The target is the protein with UniProt accession O58714. Its binding site is a largely acidic surface formed by two helices and the neighbouring strands, and the binder is an antibody Fv.

Target sequence: MRVDLNSDLGESFGRYKLGLDEEVMKYITSANVACGWHAGDPLVMRKTVRLAKENDVQVGAHPGYPDLMGFGRRYMKLTPEEARNYILYQVGALYAFAKAEGLELQHVKPHGALYNAMVKEEDLARAVIEGILDFDKDLILVTLSNSRVADIAEEMGLKVAHEVFADRAYNPDGTLVPRGRPGAVIEDKEEIAERVISMVKDGGIRAINGEWVDLKVDTICVHGDNPKAVEITSYIRKVLEEEGVKIVPMKEFI

Starting Fv sequence: VH: EVQLLESGGGLVQPGGSLRLSCAASGFTFRDYAMHWVRQAPGKGLEWVSSISGRAGKTYYADSVKGRFTISRDNSKNTLYLQMNSLRAEDTAVYYCAKDLRYYSSGYFDYWGQGTTVTVSS VL: QAVLTQPASLSASPGASASLTCTLRSGINVGGYFIYWYQQKPGSPPQYLLRYKSDSDKQQGSGVPSRFSGSKDASANAGILLISGLQSEDEADYYCMIWHDSAWVFGGGTKLTVL

The predicted pose of the binder on its target:
Amino acid sequence: MRVDLNSDLGESFGRYKLGLDEEVMKYITSANVACGWHAGDPLVMRKTVRLAKENDVQVGAHPGYPDLMGFGRRYMKLTPEEARNYILYQVGALYAFAKAEGLELQHVKPHGALYNAMVKEEDLARAVIEGILDFDKDLILVTLSNSRVADIAEEMGLKVAHEVFADRAYNPDGTLVPRGRPGAVIEDKEEIAERVISMVKDGGIRAINGEWVDLKVDTICVHGDNPKAVEITSYIRKVLEEEGVKIVPMKEFI
Amino acid sequence: EVQLLESGGGLVQPGGSLRLSCAASGFTFRDYAMHWVRQAPGKGLEWVSSISGRAGKTYYADSVKGRFTISRDNSKNTLYLQMNSLRAEDTAVYYCAKDLRYYSSGYFDYWGQGTTVTVSS
Amino acid sequence: QAVLTQPASLSASPGASASLTCTLRSGINVGGYFIYWYQQKPGSPPQYLLRYKSDSDKQQGSGVPSRFSGSKDASANAGILLISGLQSEDEADYYCMIWHDSAWVFGGGTKLTVL
């Protein structure tokens, strides 16, 4: 069994520091590097790419809405042409720093509200995928496991990595229960570990109502926001290894 | 060899209490979810309670909620069921069962022989 | 209203096939659930047989013969345990089980007699 671990990094901006990038980088295989629109800036982008290189972690673009003030977590209505070119621009910008460090990009994972909107809006999903294809047809899109976005990407000839969340409750239809609802977020590291193993070993999880949700597991989203998040990430890696799961970058098996 | 041995059953009056134990051997106890399942004389199976191996997360059937408490002592490889406010309908053979996973997967791969609880005035 | 309903008894001949049904209550759709099956012989604890959600999402218990299989009848809202090539040792009580509302729920059981 093989799985990728991904985390959002490079989210500092100017003098503001966000996250524990150096610590979490030790435990992941794929870094989603902010592209300067929702977070990050050129110096942060270059530093984060170099940090990933030093830790043998694969680099991907983490493009979002042009919403620094809202950290890309507020929905913005885009035309298909805007979405396509916003993705192309941000991927190209991160690629410049990857190339300067002698690296290629592995993947693209949309950020925040954009990631969620693509699950609901097929025209938006197609436009984002077109922007990725405009740049490089060999990039891997990271998106919600078994989502319609994943199907659209395959239809359009873009490789896809199915992403799961061990710290989030699922609806029976495979979408995530909205934050703020009772039981939506799992915080106990032992419960998170139990859920990770269910997803990887049994190919799914029980939804909040008890129905079984089938999940394809290519990559698991992990966090490095604070010391507790890094501890949970380290623990997830340890538990997966104890269960005989190989933790390798998604490019090795997609 | 996996072995599960229940004990603590007996005759008790309605409103009384009993504590069941299940001694486990032949596997790393803390790595597996554990279950209590009961069977009244001549009747079918009824799931009673479960506890996960790592998180210790507990689940109860509605018929026992608030009256029964499942627990485990991983240092003693022992599962417990504290039964309070017992009723005649709690009369059954109580089985201890091991899950294949450390979460409650539904694959109860090993069962004990059971211990009998009789609630009678 | 019971969550799972099973017929109390079923008879079948040696070498034939038996189809044991487990019907879910109205409002619970069989399609979203693993249906677990257990066998119990007189004087013994139950034994896990298999679970079934779909042909691509199923699991056979360790040492359980392949003549035991799961399926579903969506129009009847039921899980099905199929036993082919019936043998005398298949005479037992059979229980279905699901996880629903944070609880395991067993059906009432079917006594299979092999004549």
């Amino acid at each position: 069994m093989r799985v990728d671990l991904n985390s959002d990094l490079g989210e500092s901006f100017g003098r503001y520091k966000l996250g524990l990038d150096e610590e979490v980088m030790k435990y992941i295989t794929s870094a989603n590097v902010a592209c300067g629109w929702h977070a990050g800036d050129p110096l942060v982008m270059r530093k984060t790419v170099r940090l990933a290189k030093e830790n043998d972690v694969q680099v991907g673009a983490h493009p979002g809405y042009p919403d620094l003030m809202g950290f890309g977590r507020r929905y913005m209505k885009l035309t298909p042409e805007e979405a396509r070119n916003y993705i192309l621009y941000q991927v190209g910008a991160l690629y410049a720093f990857a190339k300067a460090e002698g690296l290629e990009l592995q993947h693209v994972k949309p950020h925040g509200a954009l990631y969620n909107a693509m699950v609901k809006e097929e025209d938006l999903a197609r436009a984002v995928i077109e922007g990725i294809l405009d740049f490089d047809k060999d990039l891997i899109l990271v998106t919600l496991s078994n989502s319609r976005v994943a199907d659209i990407a395959e239809e359009m000839g873009l490789k896809v990595a199915h992403e799961v969340f061990a710290d989030r409750a699922y609806n029976p239809d495979g979408t995530l229960v909205p934050r703020g609802r009772p039981g939506a977020v799992i915080e106990d590291k032992e419960e998170i570990a139990e859920r990770v193993i269910s997803m990887v070993k049994d190919g799914g999880i029980r939804a909040i109502n008890g129905e079984w949700v089938d999940l394809k597991v290519d990559t698991i989203c992990v966090h490095g926001d604070n010391p507790k998040a890094v501890e949970i990430t380290s623990y997830i890696r340890k538990v997966l290894e104890e269960e005989g799961v190989k933790i390798v970058p998604m490019k090795e098996f997609i | 060899e996996v072995q599960l041995l229940e004990s603590g059953g007996g005759l008790v009056q309605p409103g009384g209490s009993l504590r069941l134990s299940c001694a486990a051997s032949g596997f790393t106890f803390r790595d597996y979810a554990m279950h209590w399942v009961r069977q009244a004389p001549g009747k079918g199976l009824e799931w009673v309670s479960s506890i996960s191996g790592r998180a210790g997360k507990t689940y109860y059937a509605d018929s026992v909620k608030g009256r029964f408490t499942i627990s485990r002592d991983n240092s003693k490889n022992t599962l417990y069921l504290q039964m309070n406010s017992l009723r005649a309908e709690d009369t059954a053979v109580y089985y201890c069962a091991k899950d294949l996973r450390y979460y409650s997967s539904g694959y109860f791969d090993y069962w004990g022989q059971g211990t009998t609880v009789t609630v009678s005035s | 209203q019971a969550v799972l309903t099973q017929p109390a008894s079923l008879s079948a001949s040696p070498g034939a096939s038996a189809s044991l049904t487990c019907t879910l209550r109205s409002g619970i759709n069989v399609g979203g659930y693993f249906i677990y099956w257990y066998q119990q012989k007189p004087g013994s604890p139950p034994q896990y047989l298999l679970r079934y959600k779909s042909d691509s999402d199923k699991q056979q218990g360790s040492g359980v013969p392949s003549r035991f299989s799961g399926s579903k009848d969506a129009s009847a809202n039921a899980g099905i345990l199929l036993i082919s090539g019936l043998q005398s040792e298949d005479e037992a009580d059979y229980y279905c089980m699901i996880w629903h509302d944070s609880a395991w729920v067993f059906g009432g059981g079917t006594k299979l007699t092999v004549l």

Numbering is sequential along each chain. One target helix presents E191, E194, R195, I197, S198, K201 and D202, and the other Y235, V239, E242 and E243. The strands contribute R206, G210, E211 and W212. At the start, the heavy-chain loops mainly cover the helices and the light-chain loops face the strands. All structures here are modelled, so every binding effect is a prediction rather than a measurement. Each step mutates the best design so far, the incumbent, and is compared with it.

Step 1 combines heavy-chain A to K at position 55 with heavy-chain Y to R at position 102. A55, in CDR-H2, rests against target E190 and E191 and makes a backbone hydrogen bond to E194. Y102, in CDR-H3, lies along target A193, E194 and I197 and hydrogen-bonds to the A193 backbone. This variant is predicted to lose much of its affinity and is dropped. No reliable pose emerges. Positive charge may seem a match for an acidic helix, but long side chains could fit poorly here, and either mutation may be responsible.

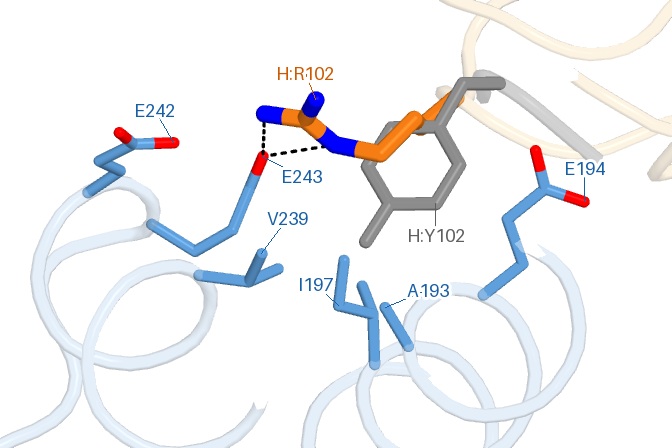
Heavy-chain Y to R at position 102 is shown near target A193, E194 and I197, with the old side chain gray, the new one orange and target residues blue. In every panel, a dashed line is a polar contact in that particular model; the text goes by what most predictions agree on, which may be fewer bonds.

Step 2 pairs heavy-chain Y to D at position 103 with light-chain K to H at position 53. Y103, in CDR-H3, contacts target S198 and hydrogen-bonds to D202. K53, in CDR-L2, leans on target W212, bonds to its backbone and forms a salt bridge with D214. When both are applied, modelled binding should weaken sharply, so the incumbent stays. The Fv has no dependable placement. Repulsion between the new aspartate and target D202 is plausible, as is loss of the lysine's contacts.

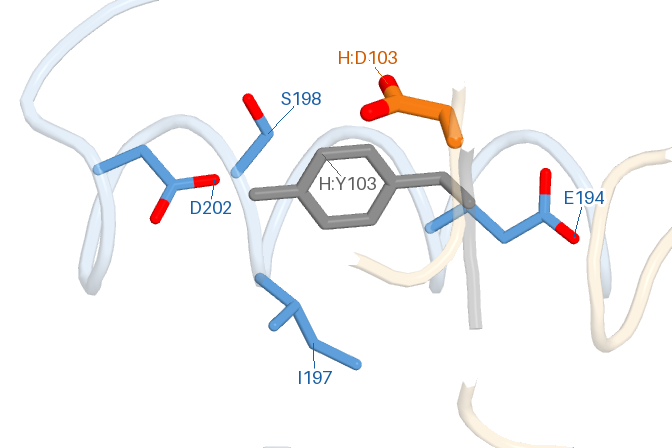
Heavy-chain Y to D at position 103 is shown with target E194, I197, S198 and D202.

Step 3 makes heavy-chain A to N at position 55 and heavy-chain R to W at position 101. A55 sits against target E190, E191 and E194, while R101, in CDR-H3, forms a salt bridge with target D202. The predicted annotation for this pair is strongly affinity-reducing, and it is discarded. The new pose is too uncertain to interpret. Removing the salt bridge or crowding position 55 could each account for the loss.

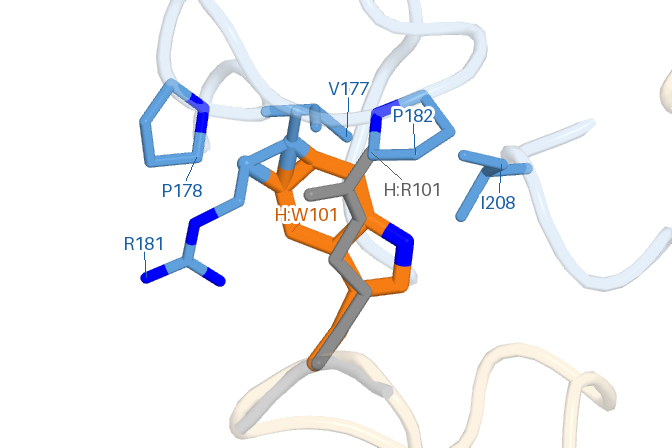
Heavy-chain R to W at position 101 is shown near target P178, R181 and I208, with the old binder laid onto the new pose.

Step 4 joins heavy-chain A to G at position 55 with light-chain G to T at position 32. A55 has the same helix contacts, and G32, in CDR-L1, shares a backbone-to-backbone hydrogen bond with target W212. The pair improves predicted binding and enters the incumbent. G55 only grazes target E194, and T32 only grazes target E211, but the whole pose shifts. Heavy-chain D31 gains a salt bridge to target K201, while also approaching the like-charged E243. Heavy-chain R54 gives up target E190 and a backbone bond to E194 and settles on I197, and heavy-chain K57 loses its bridge to target E191. The benefit probably comes from this reseating, which cannot be assigned to either mutation alone.

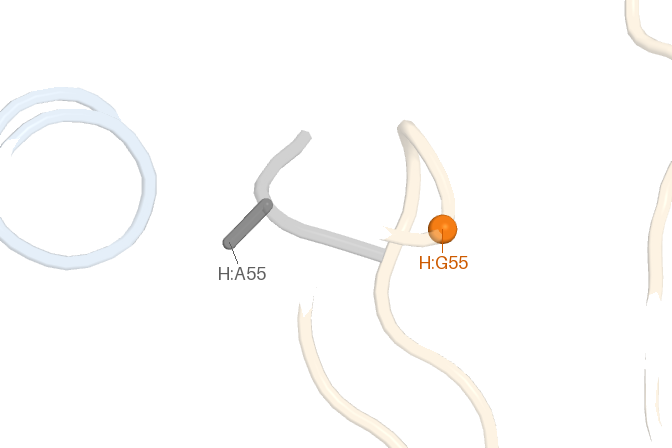
Heavy-chain A to G at position 55 is shown with the old binder laid onto the new pose.

Step 5 introduces heavy-chain D to W at position 31 and heavy-chain Y to A at position 103. D31, in CDR-H1, pairs with target K201 near E243. Y103 now lies on target E194 and S198, with a backbone hydrogen bond to D202. Carrying both, the binder is expected to attach about as firmly as before, and the incumbent is retained. W31 rests on target K201 and hydrogen-bonds to E243, while A103 keeps the backbone bond without the ring's packing. A bridge from light-chain K53 to target E211 disappears. Gains and losses may be cancelling.

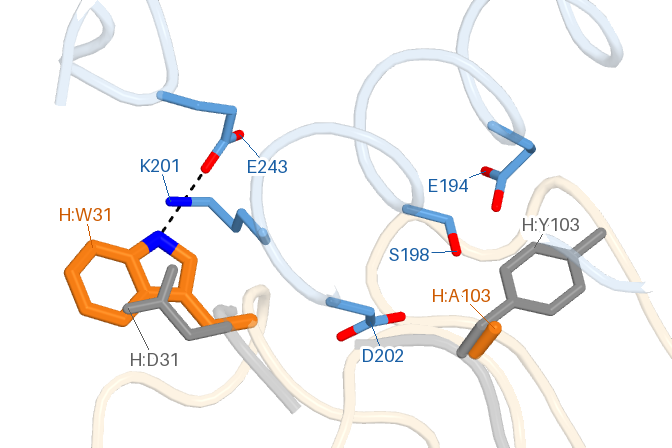
Heavy-chain Y to A at position 103 and D to W at position 31 are shown with target E194, S198, K201, D202 and E243.

Step 6 tests heavy-chain Y to K at position 103 with light-chain T to K at position 32. Y103 contacts target E194, S198 and D202, whereas T32 merely brushes E211. The double-lysine variant loses a great deal of predicted affinity and is set aside. With no trustworthy pose, contacts cannot explain the result, though nearby target acids are evidently not enough to favor this pair.

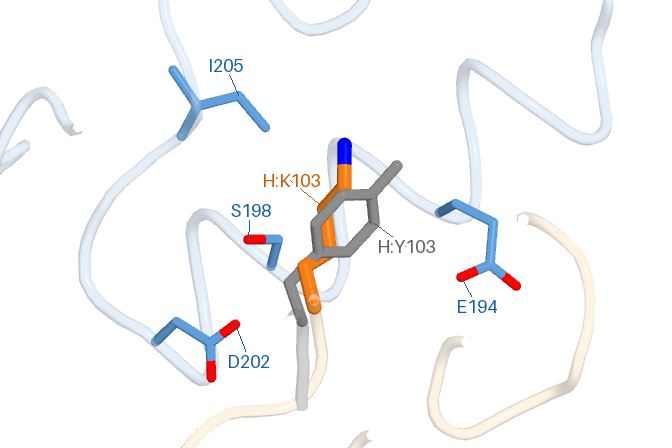
Heavy-chain Y to K at position 103 is shown with target E194, S198, D202 and I205.

Step 7 is heavy-chain S to H at position 52, in CDR-H2, where the serine hydrogen-bonds to target E194. When it is applied, predicted contact with the target should weaken greatly, so the serine stays. No convincing complex forms. The likely reason is that a small hydroxyl reaches the carboxylate in a space that cannot take an imidazole ring.

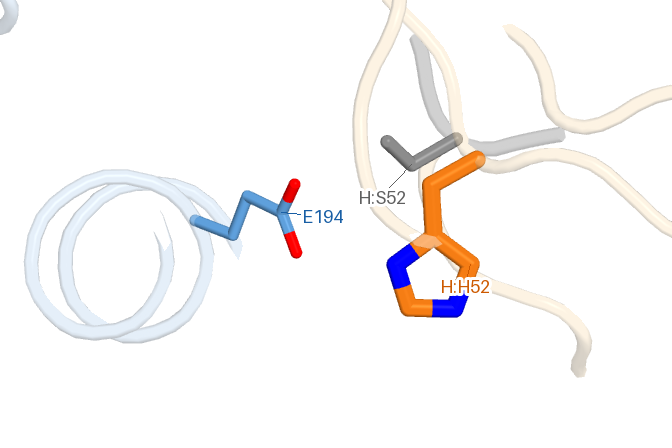
Heavy-chain S to H at position 52 is shown with target E194.

Step 8 couples heavy-chain Y to W at position 103 with light-chain F to E at position 34. Y103 still contacts target E194, S198 and D202, and F34, in CDR-L1, has no consistent partner in this pose. The computed annotation is affinity-enhancing, and both mutations are carried forward. W103 keeps the packing on target S198 and the backbone bond to D202, and E34 forms a salt bridge with target R206. Heavy-chain Y102 gains contact with target K201, while heavy-chain S104 loses its backbone bond to R206. A broader ring and a complementary charge could both help, but their shares are unresolved.

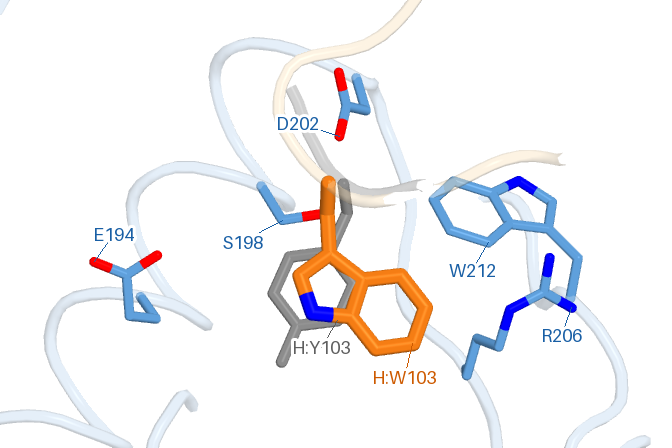
Heavy-chain Y to W at position 103 is shown with target E194, S198, D202, R206 and W212.

Step 9 is heavy-chain S to R at position 104, a CDR-H3 residue that now only skims target R206. The mutation weakens predicted binding and is not kept. R104 lies against R206, placing like charges together, and heavy-chain R101 also ends up near that target arginine. Light-chain W99 loses target R206 and G210, and heavy-chain R30 loses its bridge to target E243. Repulsion and lost packing probably outweigh gains such as a bridge from heavy-chain R54 to target E194.

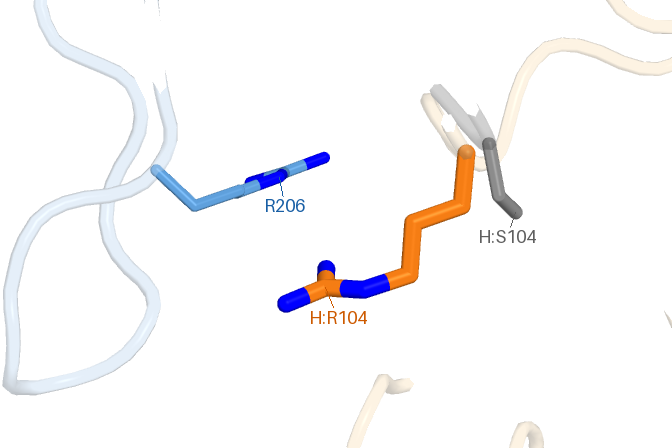
Heavy-chain S to R at position 104 is shown with target R206.

Step 10 makes heavy-chain S to W at position 104, replacing the same light contact with target R206. Carrying it, the binder is predicted to attach less firmly, and the incumbent stands. W104 packs against R206 and makes a backbone hydrogen bond to it, yet light-chain W99 again loses target R206 and G210, and heavy-chain Y102 loses target K201. Since charged and neutral side chains both displace W99, bulk is the likely shared problem.

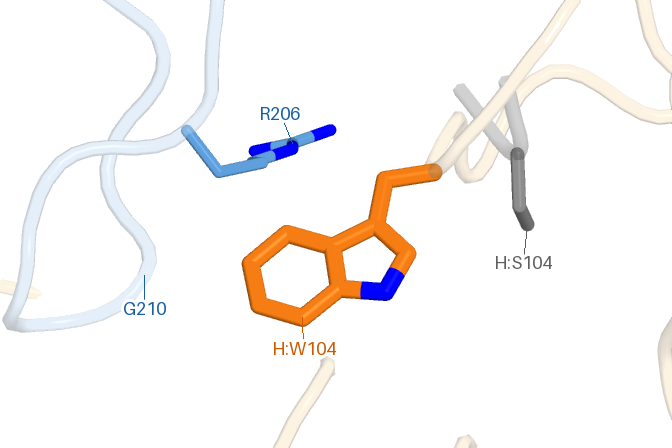
Heavy-chain S to W at position 104 is shown with target R206 and G210.

Step 11 is heavy-chain D to Q at position 31, where the aspartate bridges to target K201 and sits near E243. This variant is predicted to lose affinity heavily and is dropped. Its pose is unreliable. Losing the salt bridge may matter more than relieving the repulsion. Charge is not strictly required, however: tryptophan is tolerated in the step 5 pair, perhaps because it supplies replacement contacts.

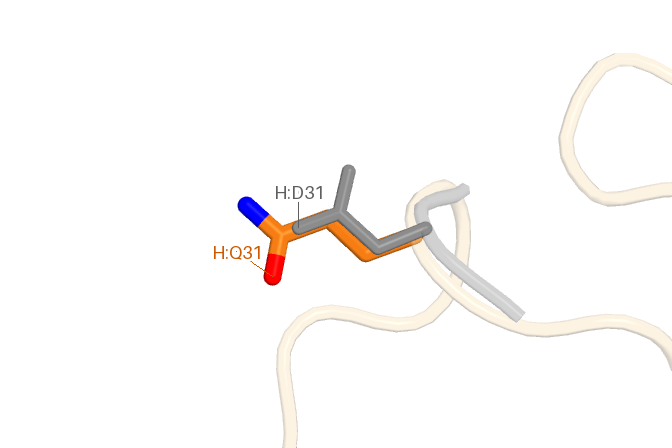
Heavy-chain D to Q at position 31 is shown with the old binder laid onto the new pose.

Step 12 makes heavy-chain S to P at position 104, again at the edge of target R206. When it is applied, modelled binding should strengthen, and the proline joins the incumbent. P104 also hardly reaches R206, and light-chain W99 loses contact with target G210, so the contacts do not explain the gain. Proline may stiffen CDR-H3 in a useful shape without the bulk of arginine or tryptophan.

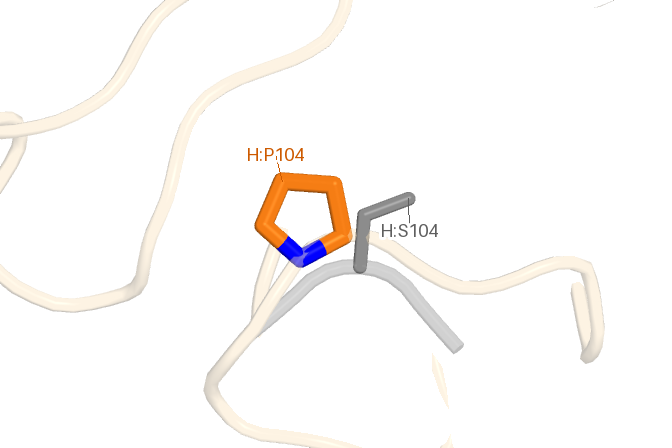
Heavy-chain S to P at position 104 is shown in close-up.

Step 13 is heavy-chain R to V at position 101, where the arginine now rests against target D202 and W212. The predicted annotation is strongly affinity-reducing, so the arginine remains. No well-defined pose results. A short, branched side chain probably cannot span those residues, and the loss with tryptophan in step 3, although confounded by a second mutation, suggests that size alone is no substitute.

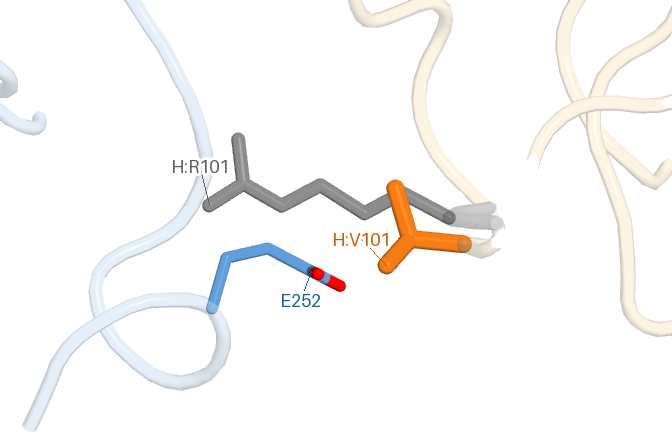
Heavy-chain R to V at position 101 is shown near target E252, with the old binder laid onto the new pose.

Step 14 combines light-chain E to F at position 34 with light-chain W to D at position 104. In the current model, E34 only brushes target W212, and W104, in CDR-L3, only brushes target R206. The pair weakens predicted binding and is rejected. Neither new residue holds a stable contact. Heavy-chain W103 loses target W212 and light-chain K53 loses its bridge to target E211, although heavy-chain P104 gains a backbone bond to target R206 and light-chain W99 regains G210. The effect seems indirect and could stem from either mutation.

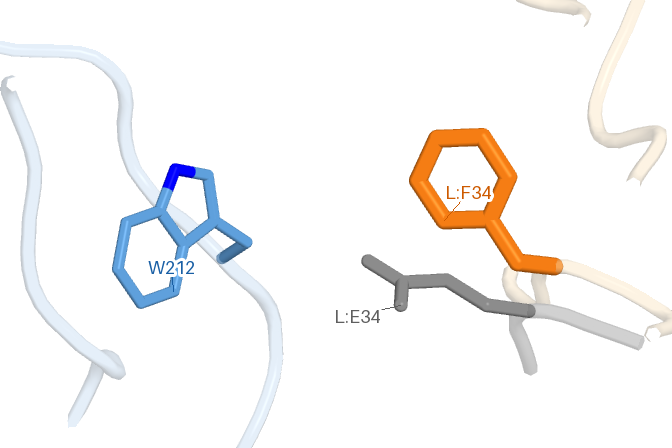
Light-chain E to F at position 34 is shown with target W212.

The best design of the series is the incumbent from step 12, predicted to bind far better than the start. It carries heavy-chain G55, W103 and P104 with light-chain T32 and E34.

Final Fv sequence: VH: EVQLLESGGGLVQPGGSLRLSCAASGFTFRDYAMHWVRQAPGKGLEWVSSISGRGGKTYYADSVKGRFTISRDNSKNTLYLQMNSLRAEDTAVYYCAKDLRYWPSGYFDYWGQGTTVTVSS VL: QAVLTQPASLSASPGASASLTCTLRSGINVGTYEIYWYQQKPGSPPQYLLRYKSDSDKQQGSGVPSRFSGSKDASANAGILLISGLQSEDEADYYCMIWHDSAWVFGGGTKLTVL

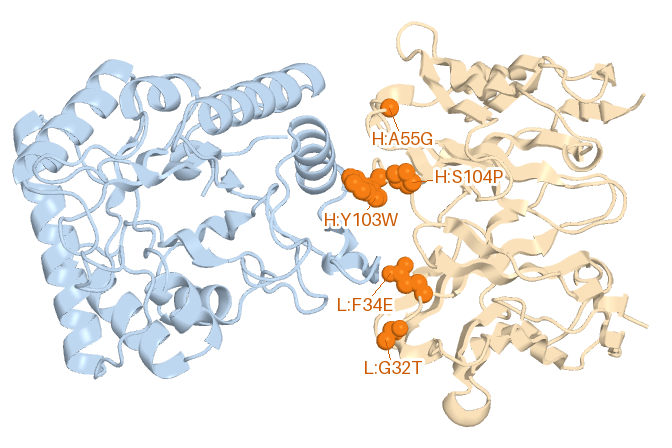
The whole final complex is shown with the target pale blue, the binder pale orange and the side chains that differ from the start as orange spheres.

The predictions favor an interface carried by the heavy chain. In CDR-H3, that means a long arginine at 101 against target D202 and W212, aromatic rings at 102 and 103 along the helix from E194 to D202, and a compact proline at 104. In CDR-H2, they favor a small hydrogen-bonding serine at 52 for target E194, with R54 reaching target I197, V239, E242 and E243. In CDR-H1, R30 and D31 complement target E243 and K201 respectively. The light chain supports the edge, with K53 on target E211 and W99 on target R206. Heavy-chain G55 with light-chain T32, and heavy-chain W103 with light-chain E34, are supported only as pairs. The predictions argue against bulk at heavy-chain 52 or 104, shortening heavy-chain R101, and removing the charge of heavy-chain D31 without replacement contacts. More tentatively, since the evidence comes from paired mutations, they also disfavor charged residues at heavy-chain 102 and 103 and larger ones at heavy-chain 55.